The target is the DUF2188 domain-containing protein from *Caulobacter*.

Target sequence: MSDAAHCQRIEIAHVPDGWVVTEDGRLAGFFDSAETAYKRALAICGELFERGVPSRVYELPALA

Starting nanobody, with residues in both chains numbered straight along the sequence: QVQLQESGGGLVQAGGSLRLSCAASGSIRPPLLMDWDRQAPGKQRELVATIIVNGYTTYADSVKGRFTISRDNAKNTVYLQMNSLKPEDTAVYYCNAAEPIGRGGYKDYWGQGTQVTVSS

Modelled complex:
């Protein structure tokens, strides 16, 4: 049963040399393409959904 | 091999401030992500603050507005500025760094921890 007060944040960030995926601030993967990073984020989202845990995927803005 | 050394812990009265440092040695480039965790006696280890190599930061709700994570890439060091400290902030604080090891891979390194004690 989901907790409406908290939704796990799955974040995708473009960084030097690749893409980082985090889950509630914890590193969950580092990839050489955006496609593999998005696939990882969606896989995490699917696992959380099967356990009844709400989540949301965010793509973080580039910081110049 | 990356080695992490935390410092800056100690005893402080409630309302006070401390600044933790975590120096990384053996790394040729900035880690993908560095974070601070803490663990109080009898409690689960919890994530306190994160900084990604692109500068994006994340904080646990319990410390938002009081703690600030920052990094000095020239020194390969991350800092945790802790203000308005409360007794419930008492814990061992651990530094973590994630180093890339190729396609889709990274390796975590952990420090040995530094004790922070906040007295009322």

Every structure and every binding outcome below is a model's prediction, so experiments could well show something different.

Trial 1 made three mutations in CDR2, I52Q + N54Y + Y56V. Together they were computed to be strongly unfavorable against the starting design, which stayed the running best. In that design the binder's N54 packed against the target's V15, Y56 lay on L60, and I52 made only slight contact with V15, T22 and L60. The model gave no trustworthy placement for the variant, so its new contacts can't be read. One plausible factor is that valine has neither the ring nor the hydroxyl that tyrosine offered at 56, but the three changes can't be separated.

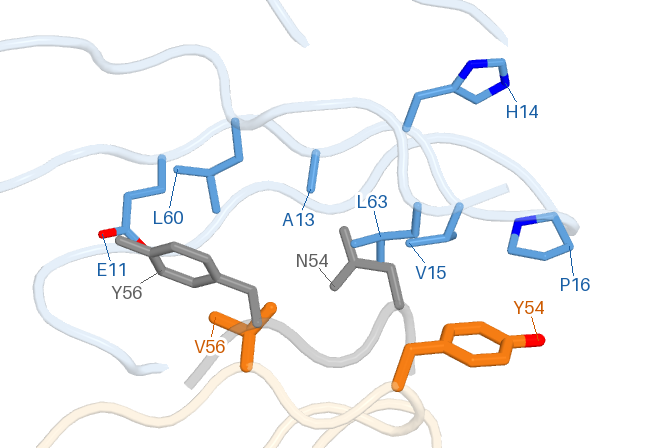
Close-up of N54Y and Y56V near target residues V15, L60 and L63, with the old side chains in gray, the new ones in orange and the target's residues in blue. In every panel, a dashed line is a polar contact in that particular model; a bond that most other predictions lack is treated as absent in the text.

Trial 2 combined L32M in CDR1 with N54F + G55M in CDR2. The set was computed to be unfavorable, and the running best was unchanged. L32 had been packing on the target's F30 and N54 on V15, while G55 only grazed L63. Again the variant's pose was too uncertain to interpret. Methionine is still nonpolar, so the L32 swap was mild on paper; the added bulk at 54 and 55 may have crowded the loop, though that is only an inference.

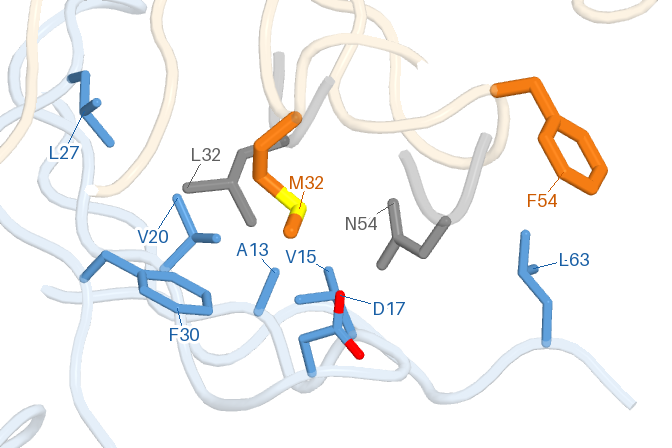
Close-up of L32M and N54F with target residues V15, V20 and F30.

Trial 3 turned to CDR3 with A98M + G102V, and the pair was computed to be unfavorable, so neither mutation was kept. Both original residues are tiny and sat at the edge of the contact, A98 lightly touching the target's L27 and G102 lightly touching F30. Both replacements are larger, and a lack of spare room there could explain the result. No reliable pose was available to check that.

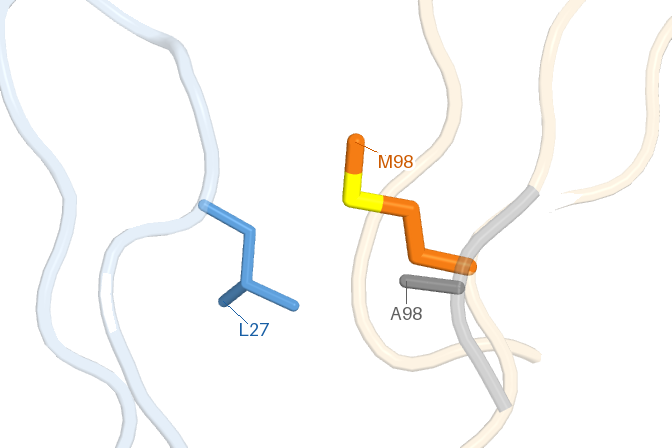
Close-up of A98M beside target residue L27.

Trial 4 joined N54E in CDR2 to G102L + Y106F in CDR3. This too was computed to be unfavorable, leaving the running best in place. The binder's Y106 had packed on the target's L27 and G29, and its side chain had hydrogen-bonded to the backbone of L27. Phenylalanine keeps the ring but has no hydroxyl, so that hydrogen bond could not form, which probably cost something. How much came from N54E or G102L is unknown, since the variant could not be placed with confidence.

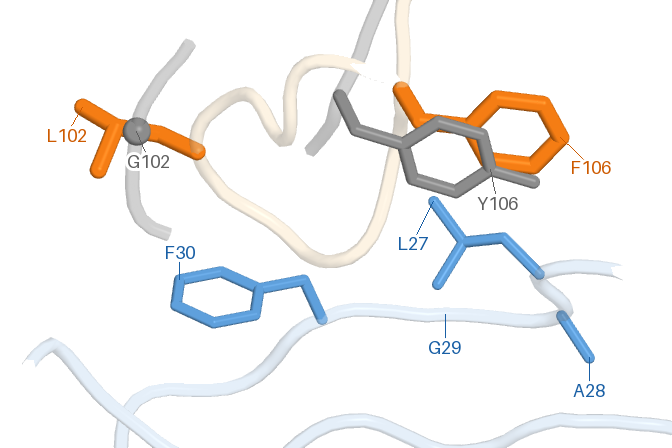
Close-up of Y106F and G102L with target residues L27, G29 and F30.

Trial 5 was a single mutation, L32T in CDR1. It was computed to be unfavorable, and because nothing else changed, the effect belongs to position 32. Leucine had been packing on the target's F30. Threonine is smaller and more polar, so it likely offered less nonpolar surface to that aromatic ring, although the modelled pose was too unsure to show it. The running best kept L32.

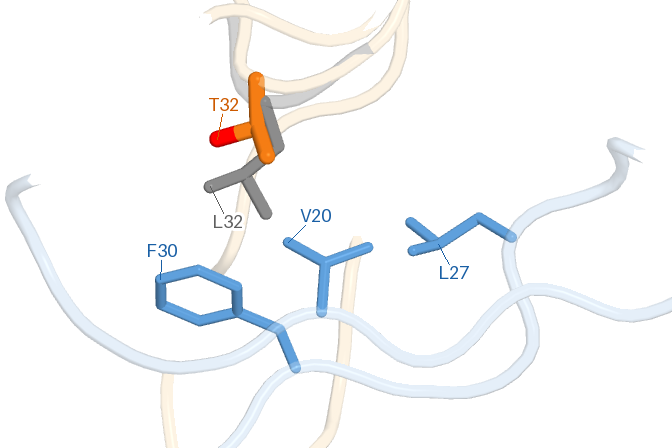
Close-up of L32T with target residues V20, L27 and F30.

Trial 6 put leucine at two positions, Y56L in CDR2 and R103L in CDR3, and was computed to be unfavorable. The starting design therefore still led. R103 had formed a salt bridge with the target's D32, and Y56 had packed on L60. An uncharged leucine cannot make a salt bridge, which is a reasonable partial explanation, but the share due to Y56L is unresolved and the variant had no dependable pose.

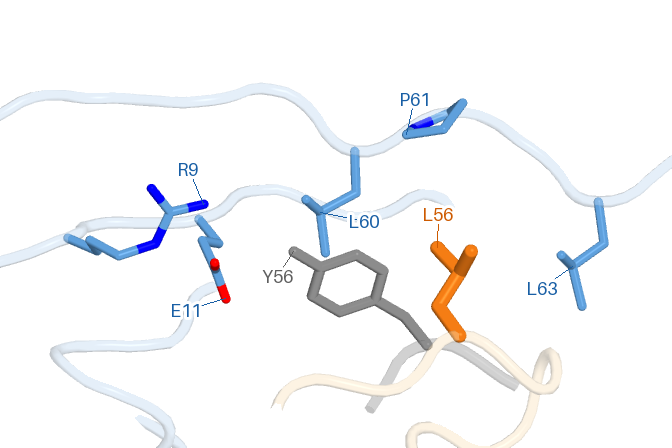
Close-up of Y56L with target residues L60, P61 and L63.

Trial 7 replaced two glycines with serine, G55S in CDR2 and G104S in CDR3. The change was computed to be neither favorable nor unfavorable, and the running best was retained. Here the pose was readable. S55 still only brushed the target's L63. At 104, a backbone-to-backbone hydrogen bond with F30 gave way to one from the serine side chain to the backbone of D32. Elsewhere, the binder's R29 gained a salt bridge with D17, I52 packed on L63 and V53 on A64. Those gains did not translate into a better predicted outcome, and the contacts alone don't say why.

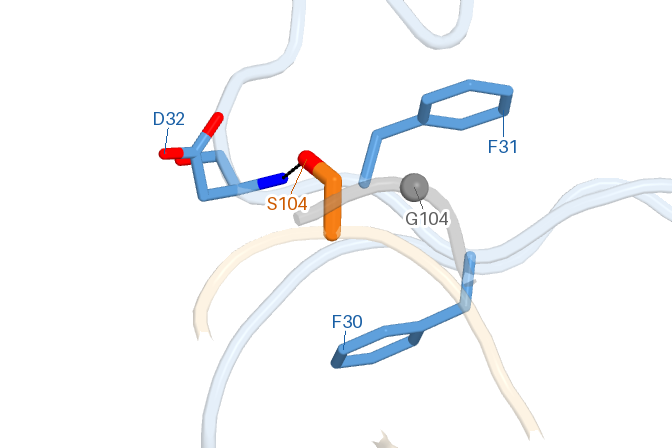
Close-up of G104S with target residues F30, F31 and D32.

Trial 8 paired L32M in CDR1 with V53F in CDR2 and was computed to be strongly unfavorable, so both were dropped. V53 had packed on the target's V15, and L32 on F30. Phenylalanine is much larger than valine and may not have fitted at that spot, but no confident structure backs this up, and L32M was present as well.

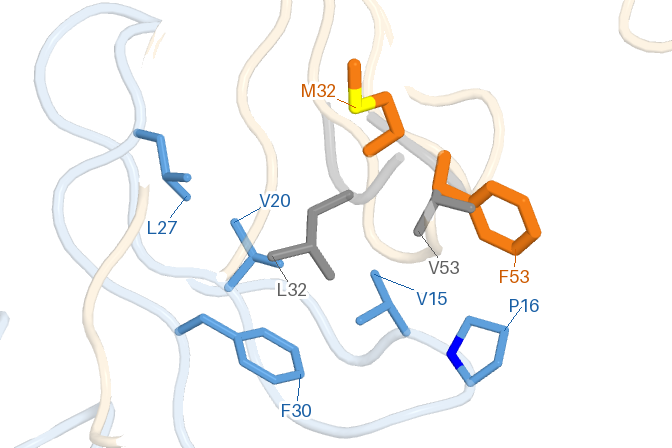
Close-up of L32M and V53F with target residues V15, V20 and F30.

Trial 9 was another single mutation, T58H at the end of CDR2. It was computed to be strongly favorable, and T58H was carried forward in the new running best. The old threonine had made only light contact with the target's E11 and G25. The histidine packed on D24 and G25, and its side chain hydrogen-bonded to the backbone of D24. Nearby, the side chain of Y56 gained a hydrogen bond to the backbone of P61. A larger, polar ring could plausibly reach more of this loop than threonine did.

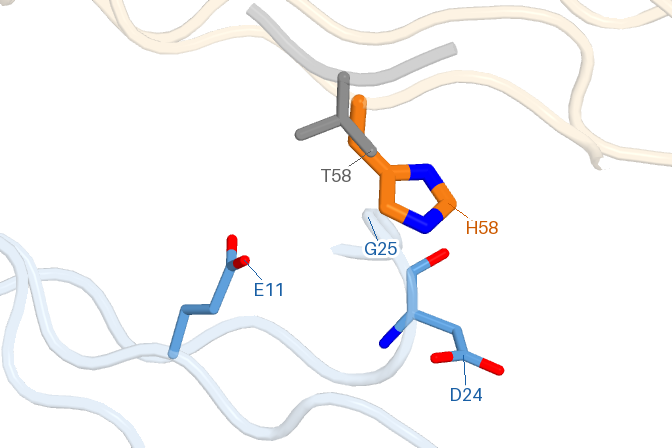
Close-up of T58H with target residues E11, D24 and G25.

Trial 10 tested L33F in CDR1 with Y106L in CDR3 on top of T58H. The pair was computed to be strongly unfavorable, and the running best stood. F33 still packed on the target's L27, while position 106 went from packing on L27 and G29 to packing on L27 and F30. Leucine lacks tyrosine's polar hydroxyl, which may matter here, yet the modest shift in contacts doesn't account for so large a predicted loss.

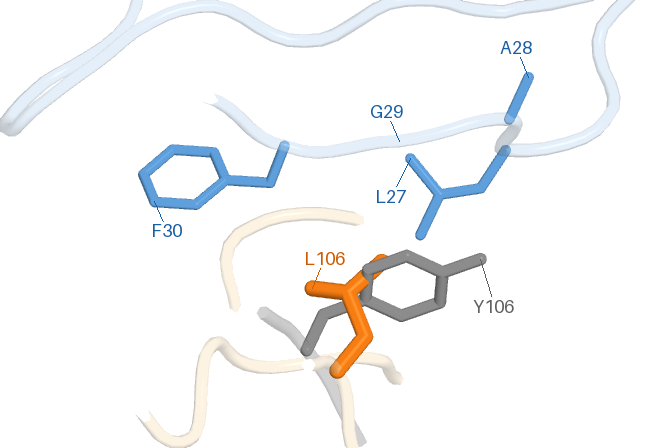
Close-up of Y106L with target residues L27, G29 and F30.

Trial 11 combined L32Q + L33I in CDR1 with G104D in CDR3, and was computed to be unfavorable, so the T58H design remained the one to beat. Q32 swapped packing on the target's V20 for D17 while keeping F30; I33 held L27 and added F30; D104 only skimmed F30. R103 gained a salt bridge with D32 and V53 packed on P16, but N54 lost V15 and Y106 lost G29. The binder's E99 also came close to D17, and repulsion between those two negative charges may have contributed.

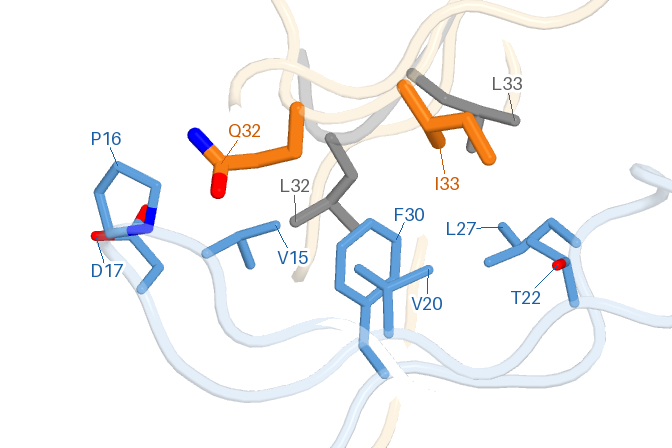
Close-up of L32Q and L33I with target residues D17, V20, L27 and F30.

Trial 12 made two CDR3 mutations, P100A + G104S. They were computed to be favorable, and both joined T58H in the new running best. A100 still packed on the target's F30, as the proline had, and S104 now packed on F31. R103 gained its salt bridge with D32, and the backbone of G105 hydrogen-bonded to the backbone of F30. The opposite charges of R103 and D32 probably helped. Credit can't be split between the two mutations, and G104S had been neutral when combined with G55S.

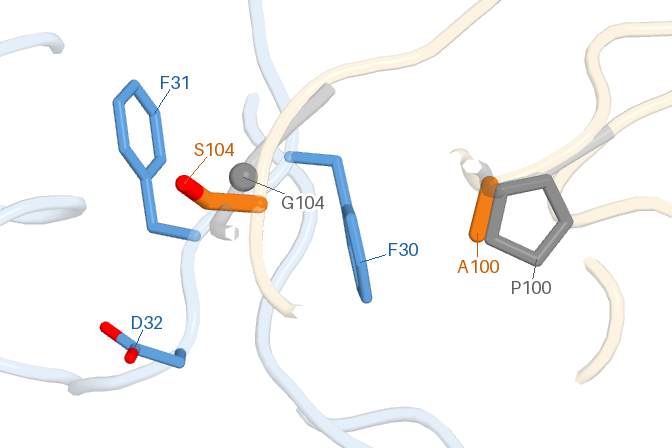
Close-up of G104S and P100A with target residues F30, F31 and D32.

Trial 13 changed two CDR2 positions, I52L + H58N, and was computed to be unfavorable, so H58 and I52 stayed. N58 still packed on the target's G25 but lost both the packing and the hydrogen bond at D24. L52 made the same sort of light contact as before, minus V15. Asparagine is smaller than histidine, which may be why D24 was lost.

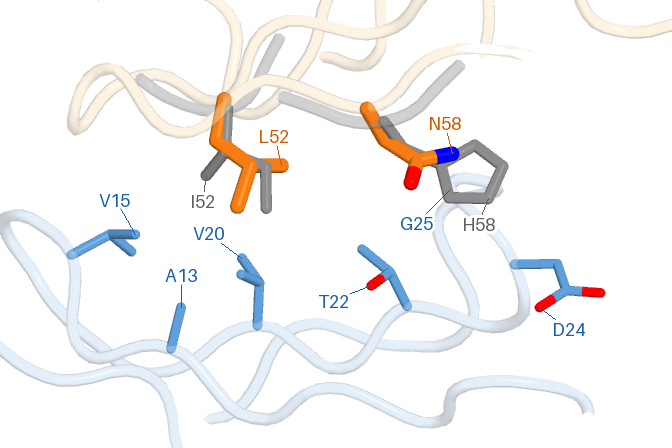
Close-up of H58N and I52L with target residues A13, T22, D24 and G25.

Trial 14 brought P30S + P31L in CDR1 together with D108E in CDR3. The trio was computed to be favorable, and all three were carried forward. The contacts offer little explanation. None of the original residues had a steady contact with the target; afterwards S30 only grazed D17, while L31 and E108 still made no steady contact. I52 gained packing on A13, but R29 lost its salt bridge with D17. Which mutation mattered is unknown.

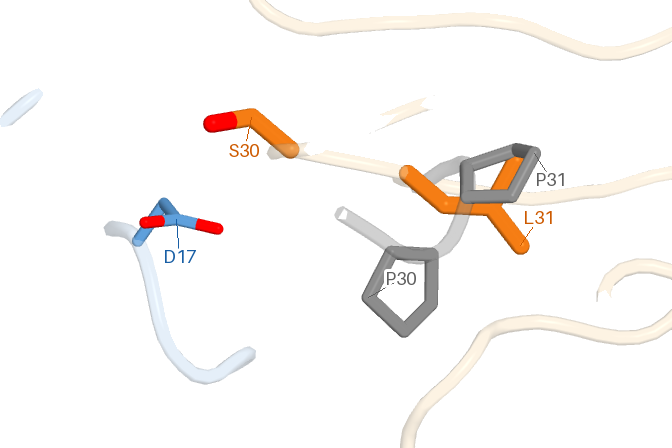
Close-up of P30S and P31L near target residue D17, with the old binder laid onto the new pose.

Trial 15 altered three CDR2 positions, T50S + Y56L + H58N, and was computed to be strongly unfavorable, so none was kept. Y56 had packed on the target's L60, P61 and L63 and hydrogen-bonded to the backbone of P61; L56 kept only L60. N58 again lost D24, and S50 kept its hydrogen bond to the backbone of G25 but not its packing there. S30 did gain a hydrogen bond to D17, and I52 moved from A13 to T22. Leucine has no hydroxyl to replace tyrosine's hydrogen bond, a likely part of the loss.

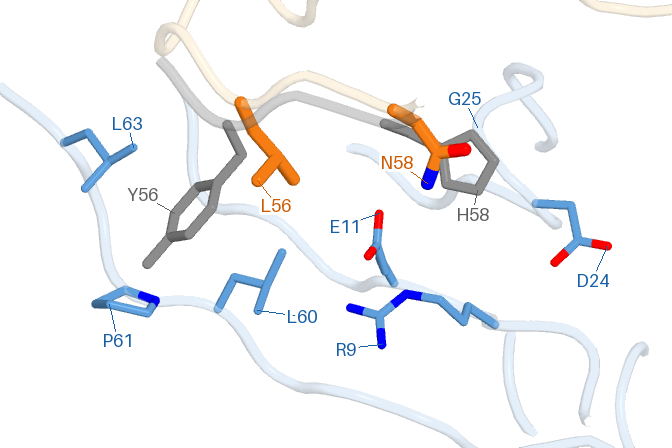
Close-up of Y56L and H58N with target residues D24, G25, L60 and P61.

Trial 16 paired H58T in CDR2 with R103I in CDR3, and was computed to be unfavorable. T58 packed on the target's G25 and hydrogen-bonded to E11 but lost D24. I103 still packed on D32, without the salt bridge or the backbone hydrogen bond. Isoleucine carries no charge to pair with D32, which likely hurt, though H58T may have contributed too.

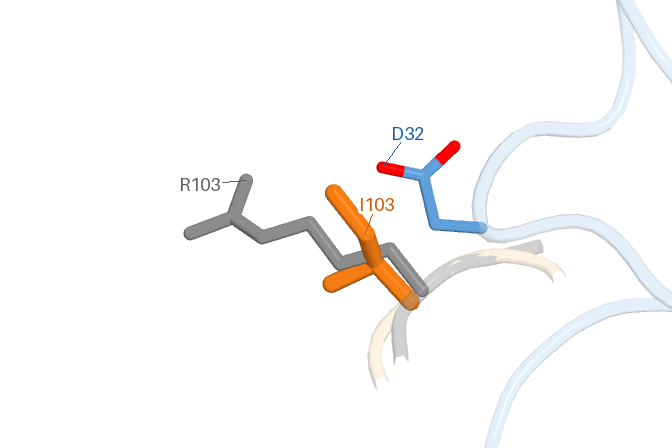
Close-up of R103I with target residue D32.

The overall best was therefore the design from trial 14, carrying P30S + P31L + T58H + P100A + G104S + D108E. It was computed to be strongly favorable against the starting nanobody.

Final sequence: QVQLQESGGGLVQAGGSLRLSCAASGSIRSLLLMDWDRQAPGKQRELVATIIVNGYTHYADSVKGRFTISRDNAKNTVYLQMNSLKPEDTAVYYCNAAEAIGRSGYKEYWGQGTQVTVSS

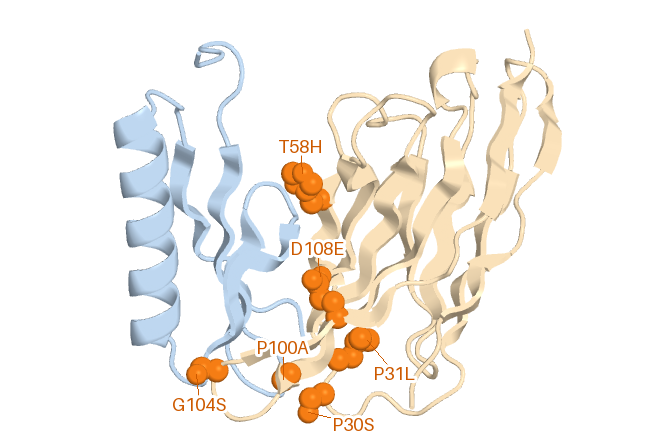
The whole final complex, with the target in pale blue, the binder in pale orange, and the side chains that differ from the start as orange spheres.

As for what this target wants, the predictions favor a nonpolar center ringed by polar contacts. At binder position 32, leucine suits the patch formed by the target's V20 and F30; threonine alone was computed to be worse, so avoid small polar residues there. L33 and Y106 cover L27, and every replacement tried at either was unfavorable, though always alongside other mutations. Position 58 has the clearest positive lesson: histidine, which reaches D24 and G25, beat threonine by itself, and later sets that removed it did worse. Keep a tyrosine at 56 for L60, P61 and L63, and an arginine at 103 for the negative charge of D32; the evidence for both comes from combined changes. Small residues look safest at 100 and 104, where alanine and serine came in together. Be wary of adding bulk at 53, 54, 55, 98 or 102, again with the caveat that none of those was tested alone. Finally, the favorable set at 30, 31 and 108 is worth keeping, but its contacts don't supply a rule to copy elsewhere.